# A nanobody against a putative lipoprotein from Kurthia

The target, a putative lipoprotein from Kurthia: MKKIIAFILFSQLFLLTACENTTIFSGESKDWKNKYVSSDNDQSGDFDLVIMYIGKEPAPAKINYEYSLANKFNRKAENLELKDNKVQFEKVACDDCGITEDSTIPFGIQYNNKSEIIELEPK

The starting nanobody, numbered sequentially rather than by an antibody scheme: QVQLVESGGGLVQAGGSLRLSCAASGIISSIATMGWYRQAPGKERELVAIIMIRFGATWYADSVKGRFTISRDNAKNTVYLQMNSLKPEDTAVYYCAAVTWSDNHFDYWGQGTQVTVSS

Co-folded model of the target and the binder:
């Protein structure tokens, strides 16, 4: 009786610790620090994205961004306003989030009549 | 609506060069980014190079850095991939792709052009 109950409770504890694998990609330039957080086994395809201005000049009022995955262009948005020097998205749905451990994510930002591509690397 | 047409593929010996072209037509003023993907037989498609169209930022996969150059001809609405020092592992179908600011749901793709590098 006690050994069976302990085994069941131990099995339930394993279920609570069965977490999705999470991969963090990040990159930095003089003006930007970006983070993309993805689950490589996430069946929902959710991700978190942070785009943060770290430059010394006044922050741009609005930005456009685009990023590419290994097999397609994926997400873009235009005319985003920064709040507290950043744009932040949580639990954004992804249609196809196949990402490998050795992937890089080229992250494009267009702002103040210029553009740059920041390479997000796995951390 | 954007239409993409690739050209310039072919057979070349290792160490040789090719230049791929991708001509864009349709509503091209809204194009944000263009790039090249490639797919070798039995492999997944991989990103090779991209260019942000308006201000010209570029990016290259590590496997092609220093050998490949992406560029745009503003007058012809054409993106080029100059491929130098070609290796047998560069053998693939190369696809031009584009994304627009105005279409949140689509990548646009060309039909591909074959590049074959013999040893």
């Amino acid at each position: 009786m006690k050994k069976i109950i302990a085994f069941i409770l131990f099995s339930q504890l394993f279920l609570l610790t069965a977490c999705e694998n999470t991969t963090i990609f990040s990159g930095e330039s003089k003006d930007w620090k970006n983070k993309y957080v993805s689950s490589d086994n996430d069946q929902s395809g959710d991700f978190d994205l942070v785009i943060m201005y770290i430059g010394k000049e006044p922050a741009p009022a609005k930005i456009n961004y685009e990023y590419s995955l290994a097999n397609k262009f994926n997400r873009k948005a235009e005319n985003l306003e920064l709040k507290d020097n950043k744009v932040q998205f949580e639990k954004v749905a992804c249609d196809d989030c196949g990402i490998t451990e050795d992937s890089t994510i080229p992250f494009g930002i267009q702002y103040n009549n210029k553009s740059e591509i920041i390479e997000l690397e796995p951390k | 609506q954007v239409q993409l047409v690739e050209s310039g593929g072919g057979l070349v010996q290792a160490g040789g060069s090719l230049r791929l072209s991708c001509a864009a037509s349709g509503i091209i003023s809204s194009i944000a980014t263009m790039g090249w993907y490639r797919q070798a037989p039995g492999k997944e498609r991989e990103l090779v190079a991209i260019i942000m169209i308006r201000f010209g930022a570029t990016w290259y996969a590590d496997s092609v850095k220093g050998r490949f150059t992406i560029s745009r001809d503003n007058a012809k609405n054409t993106v080029y991939l100059q491929m130098n020092s070609l290796k047998p592992e560069d053998t693939a179908v190369y696809y031009c792709a584009a994304v627009t600011w105005s279409d949140n749901h689509f990548d646009y793709w060309g039909q591909g052009t074959q590049v074959t590098v013999s040893s």

All structures and binding effects described here came from computation, not measurement.

(1) Following F55E in CDR2 and A98G and F106M in CDR3, the complex showed severely impaired predicted binding. The binder's F55 had rested against target Q110, N113, K114 and S115. Glutamate hydrogen-bonded to Q110 but let go of N113 and K114, and binder A57 lost its backbone hydrogen bond to target S115. The other two changes removed only glancing contacts, so loss of the ring was the likeliest cause, though it was not isolated. The starting design remained the incumbent.

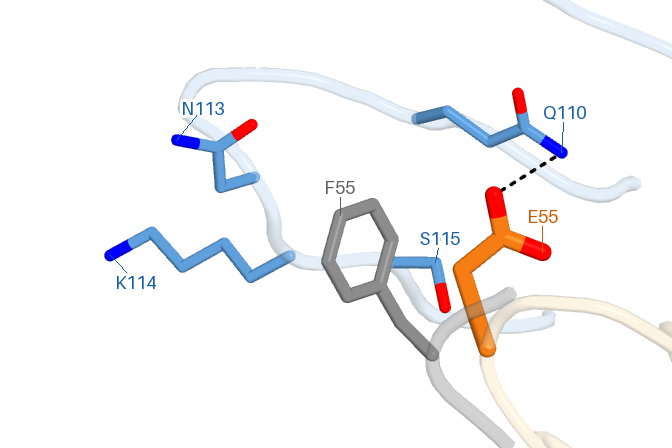
F55E beside target Q110, N113, K114 and S115, with the old side chain gray, the new one orange and target residues blue. Throughout, dashed lines are the polar contacts of just the one model drawn; the text follows the consensus of the predictions, so the two can differ.

(2) Against the incumbent, the F55Y and T100S variant won on predicted affinity. Tyrosine kept the ring's contacts and added a hydrogen bond to N113, in a target loop. In CDR3, S100 formed a backbone hydrogen bond to target K76, which threonine had only brushed. Either bond may have helped, and both changes passed into the new incumbent.

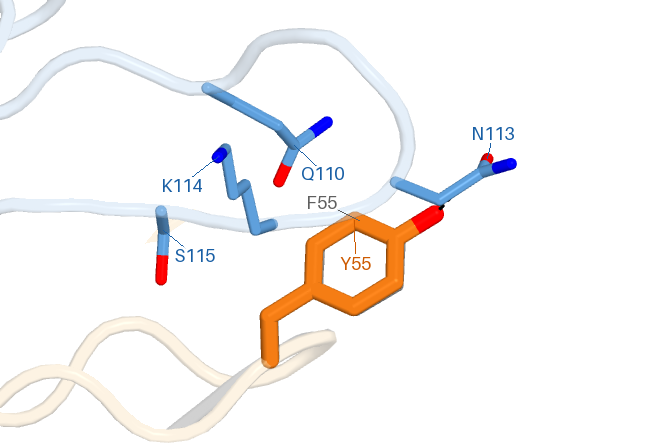
F55Y beside target Q110, N113, K114 and S115.

(3) For Y55F, W59Y and W101I, the takeaway was that modelled binding deteriorated sharply. In CDR2, W59 had covered target P106 and I117 and hydrogen-bonded to E119, while W101 in CDR3 had spanned target N64, Y65, E66, K76 and E78. The variant could not be placed reliably. Since the starting design had accommodated F55, suspicion fell mainly on the loss of the broad tryptophan rings.

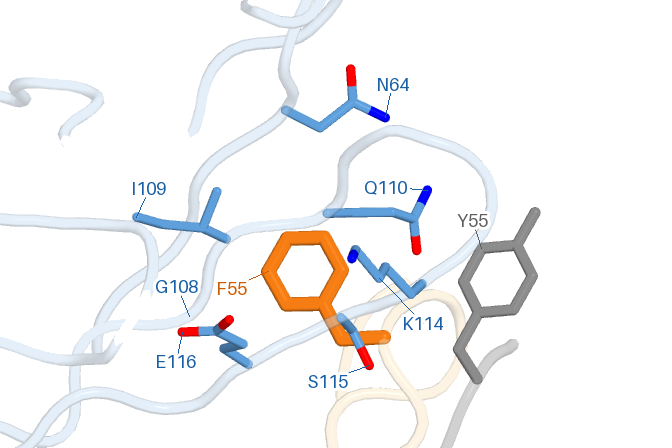
Y55F, with the variant laid onto the earlier design's pose, near target Q110, K114 and S115.

(4) What T33S, A57V and D103Y did to predicted binding was reduce it greatly. In the incumbent, T33 of CDR1 touched target E66, A57 lay against the target strand from S115 to I117, and D103 formed a salt bridge with target K76. No dependable structure emerged for the variant. Branched valine may have crowded the strand, and tyrosine could not supply the aspartate's charge.

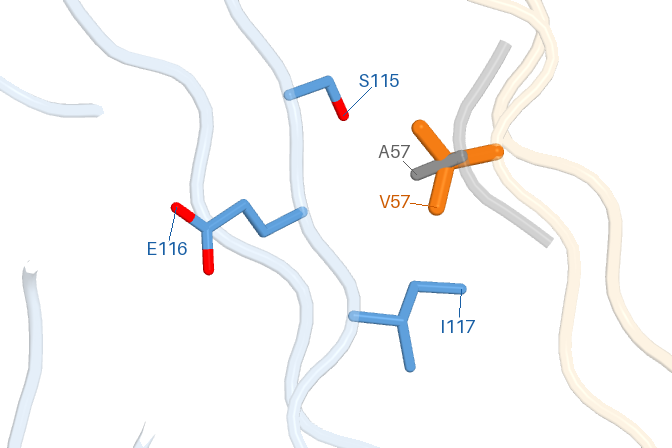
A57V beside target S115, E116 and I117.

(5) Following M52W and A57R, both in CDR2, computed binding was much weaker. The binder's flexible M52 had fitted against target G108, S115 and I117, sharing the last two with A57. Because glycine has no side chain, it can leave a shallow hollow on a sheet. The two bulky replacements plausibly overfilled this area, although their positions remained uncertain.

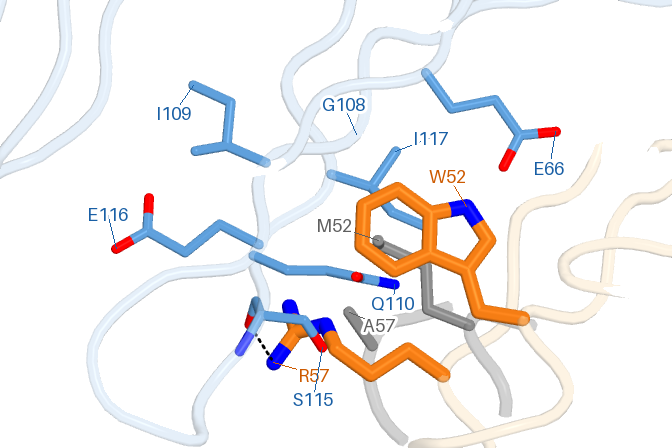
M52W and A57R near target G108, S115 and I117.

(6) The A57G, W59H and D107T variant lost heavily to the incumbent on predicted affinity, and its orientation on the target was unresolved. The binder's D107, in CDR3, had held no stable contact, which pointed toward the CDR2 changes. Glycine removed a methyl group and may have loosened the backbone beside target S115, while histidine offered target P106 and I117 less nonpolar surface than tryptophan.

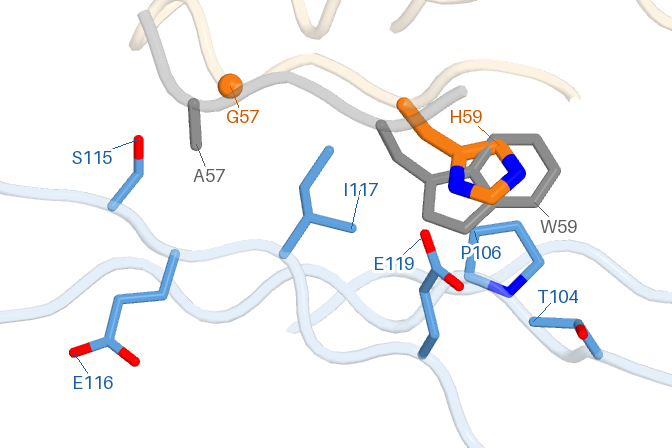
W59H and A57G near target P106, S115, I117 and E119.

(7) The finding for I50G, Y55F and A57K was a steep decline in expected binding. Glycine gave up the contacts of I50, in CDR2, with target P106 and I117, and the nanobody bound in a different arrangement in the model. Its K57 now met those residues and formed a salt bridge with target E119, while F55 moved toward target G108 and I109. The new ion pair apparently could not compensate for the original fit.

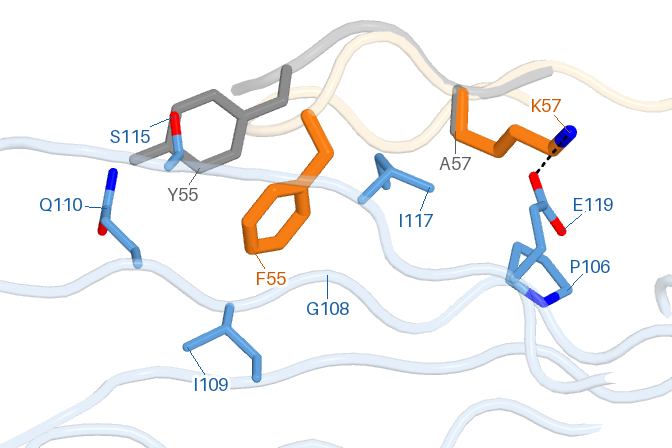
Y55F and A57K, with the old binder laid onto the new pose, near target P106, G108, I117 and E119.

(8) The effect of S100A, D103K and F106Y was to lower predicted binding far below the incumbent's. Alanine retained the backbone hydrogen bond to target K76, and binder position 106 had little contact to lose. K103, however, forfeited both the hydrogen bond and the salt bridge to K76. Bringing a positive charge near that lysine was the probable fault, and new packing of binder H105 against target R75 and K76 did not offset the loss.

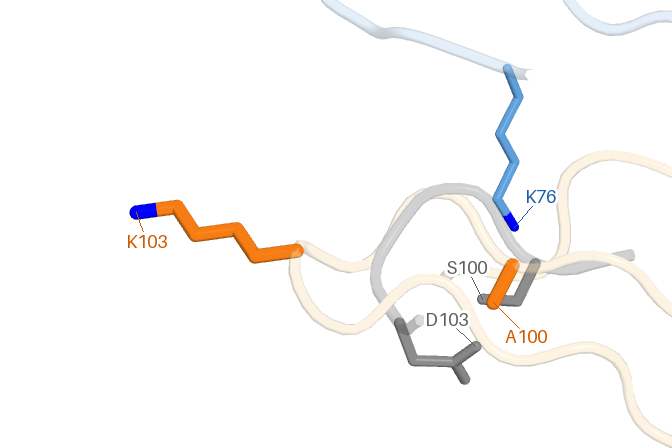
S100A and D103K beside target K76.

(9) After Y55V and H105Y, the modelled complex showed greatly impaired binding. The nanobody shifted, and valine settled against target Y65, G108 and I109, away from the tyrosine's site at N113. V55 gained a backbone hydrogen bond to target S115 as binder A57 lost its own. In CDR3, Y105 exchanged a backbone hydrogen bond to target K76 for contact with F73. Either change could have unsettled the alignment.

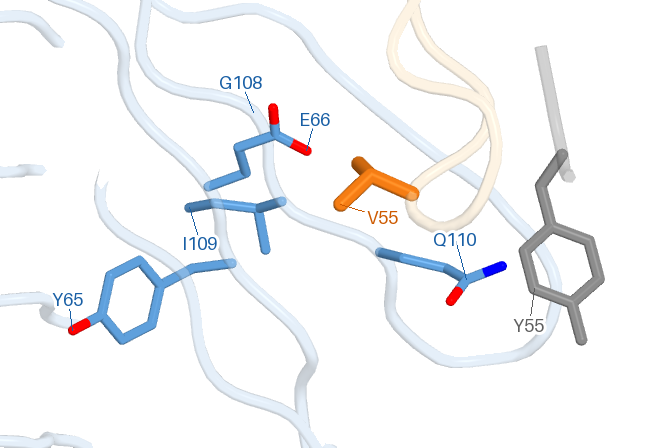
Y55V, with the old binder laid onto the new pose, near target Y65, G108 and I109.

(10) Set against the incumbent, the I50L and M52V variant lost by a wide margin on computed affinity. The original pair had covered target P106, G108, S115 and I117, and the replacements yielded no trustworthy geometry. Both were still hydrophobic, which suggested that this patch required a particular reach and branching as well as nonpolar character.

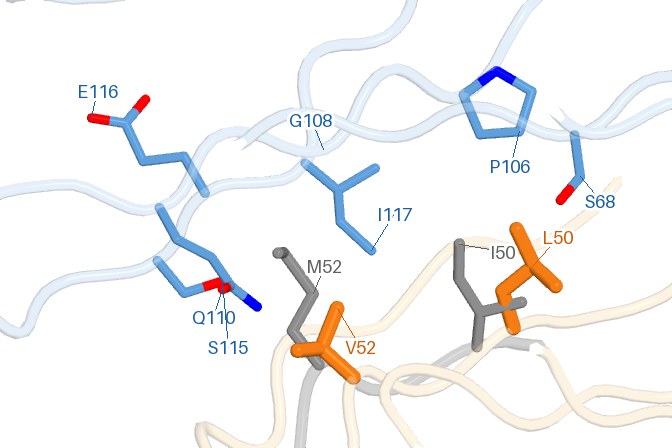
M52V and I50L near target P106, G108, S115 and I117.

(11) With Y55A and F106W, the upshot was a large fall in predicted binding. Alanine removed the ring that had lain along target Q110 and N113 to S115, together with its hydrogen-bonding hydroxyl. Tryptophan enlarged a residue that had only skimmed target F73 and N74. No convincing complex was obtained, and the effects could not be separated, but the result again fitted a need for a ring at binder position 55.

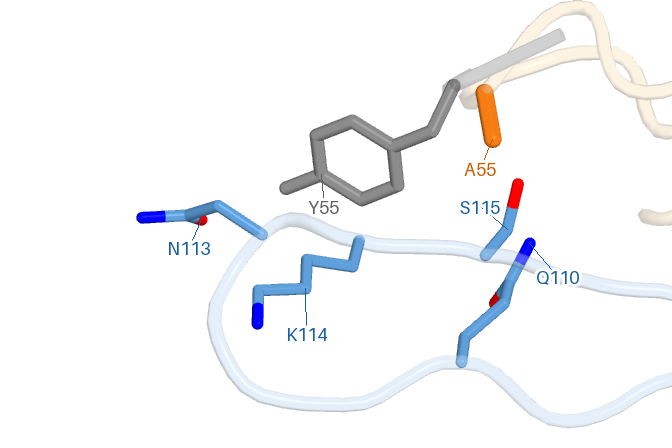
Y55A beside target Q110, N113, K114 and S115.

(12) What T33S, S100R and D107Q did to modelled binding was improve it. S33 hydrogen-bonded to target E66, which threonine had simply leaned against. Q107, longer than aspartate and neutral, reached target S68 with a new hydrogen bond. R100 preserved the backbone bond to target K76, as serine and alanine had. The new polar contacts offered the simplest explanation, though no single change could be credited. This variant became the incumbent.

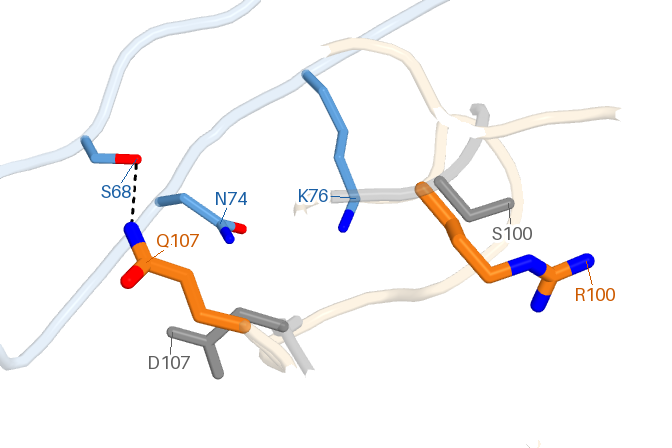
D107Q and S100R near target S68, N74 and K76.

(13) Following M52S and Y55Q, predicted binding was far poorer than the new incumbent's, and no binding mode could be assigned with confidence. Serine was probably too short and polar to replace methionine over target G108 and I117. Glutamine could still form hydrogen bonds, but lacked the flat face that tyrosine had presented to target Q110, N113 and K114.

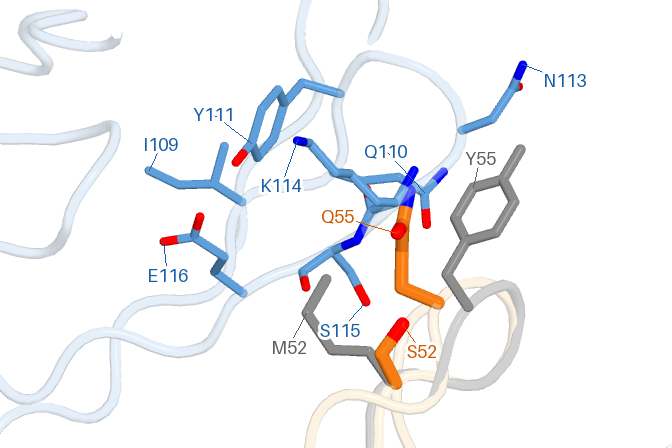
Y55Q and M52S, with the variant laid onto the earlier design's pose, near target Q110, N113, K114 and S115.

(14) The I50F, R54N and W101N variant fell far behind the incumbent on expected affinity, and its contacts could not be established. The binder's R54, in CDR2, had only grazed target Q110, making the other changes likelier causes. Phenylalanine may have been too bulky against target P106 and I117, and asparagine too small to bridge the target strands bearing N64 and E78.

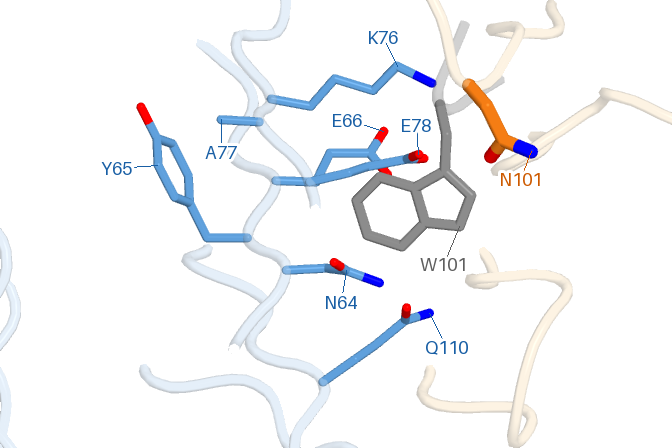
W101N near target N64, Y65, E66, K76 and E78.

(15) For R54E, G56M and D103G, the takeaway was that computed binding deteriorated, though less drastically than in the other losses. Binder positions 54 and 56 stayed at the fringe of the interface. G103 lost the backbone hydrogen bond to target K76, and binder A57 lost its bond to target S115. New contacts with K76 from binder W101 and F106 may have cushioned the effect, but the incumbent stood.

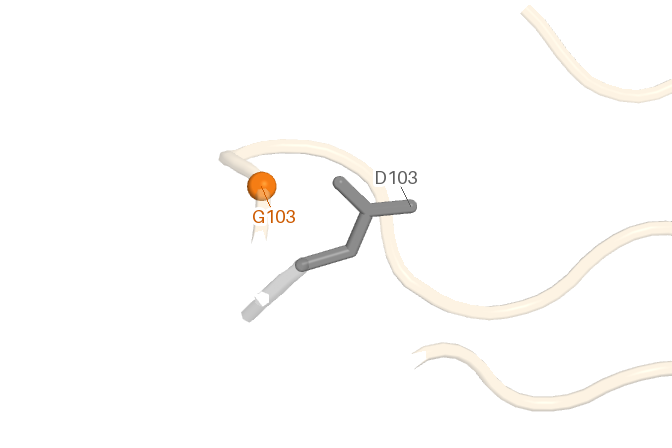
D103G, with the old binder laid onto the new pose and no target residue close enough to be drawn.

The best design was variant 12, which differed from the start by T33S, F55Y, T100R and D107Q and was predicted to bind far better.

Its sequence: QVQLVESGGGLVQAGGSLRLSCAASGIISSIASMGWYRQAPGKERELVAIIMIRYGATWYADSVKGRFTISRDNAKNTVYLQMNSLKPEDTAVYYCAAVRWSDNHFQYWGQGTQVTVSS

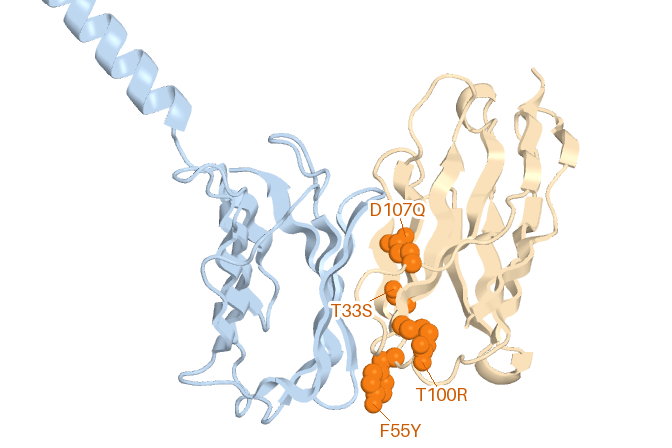
The whole final complex, with the target pale blue, the binder pale orange and the side chains that differ from the start as orange spheres.

The predictions favored a binder that fitted CDR2 closely to the target's strands, although changes always came in groups and each positional preference was therefore an inference. Binder I50, M52 and W59 supplied well-shaped nonpolar surface over target P106, G108 and I117. A small alanine at 57 suited the backbone hydrogen bond to target S115, and position 55 did best with an aromatic ring, preferably a tyrosine able to bond to target N113.

In CDR3, the predictions favored a broad tryptophan at 101, aspartate at 103 and backbone hydrogen bonds to target K76, with latitude in the side chain at 100. Neutral polar residues, serine at 33 and glutamine at 107, suited target E66 and S68. The changes to avoid, on this computed evidence, were reshaping binder positions 50 and 52, replacing the alanine at 57, removing the ring at 55, shrinking W59 or W101, and placing a positive charge at 103.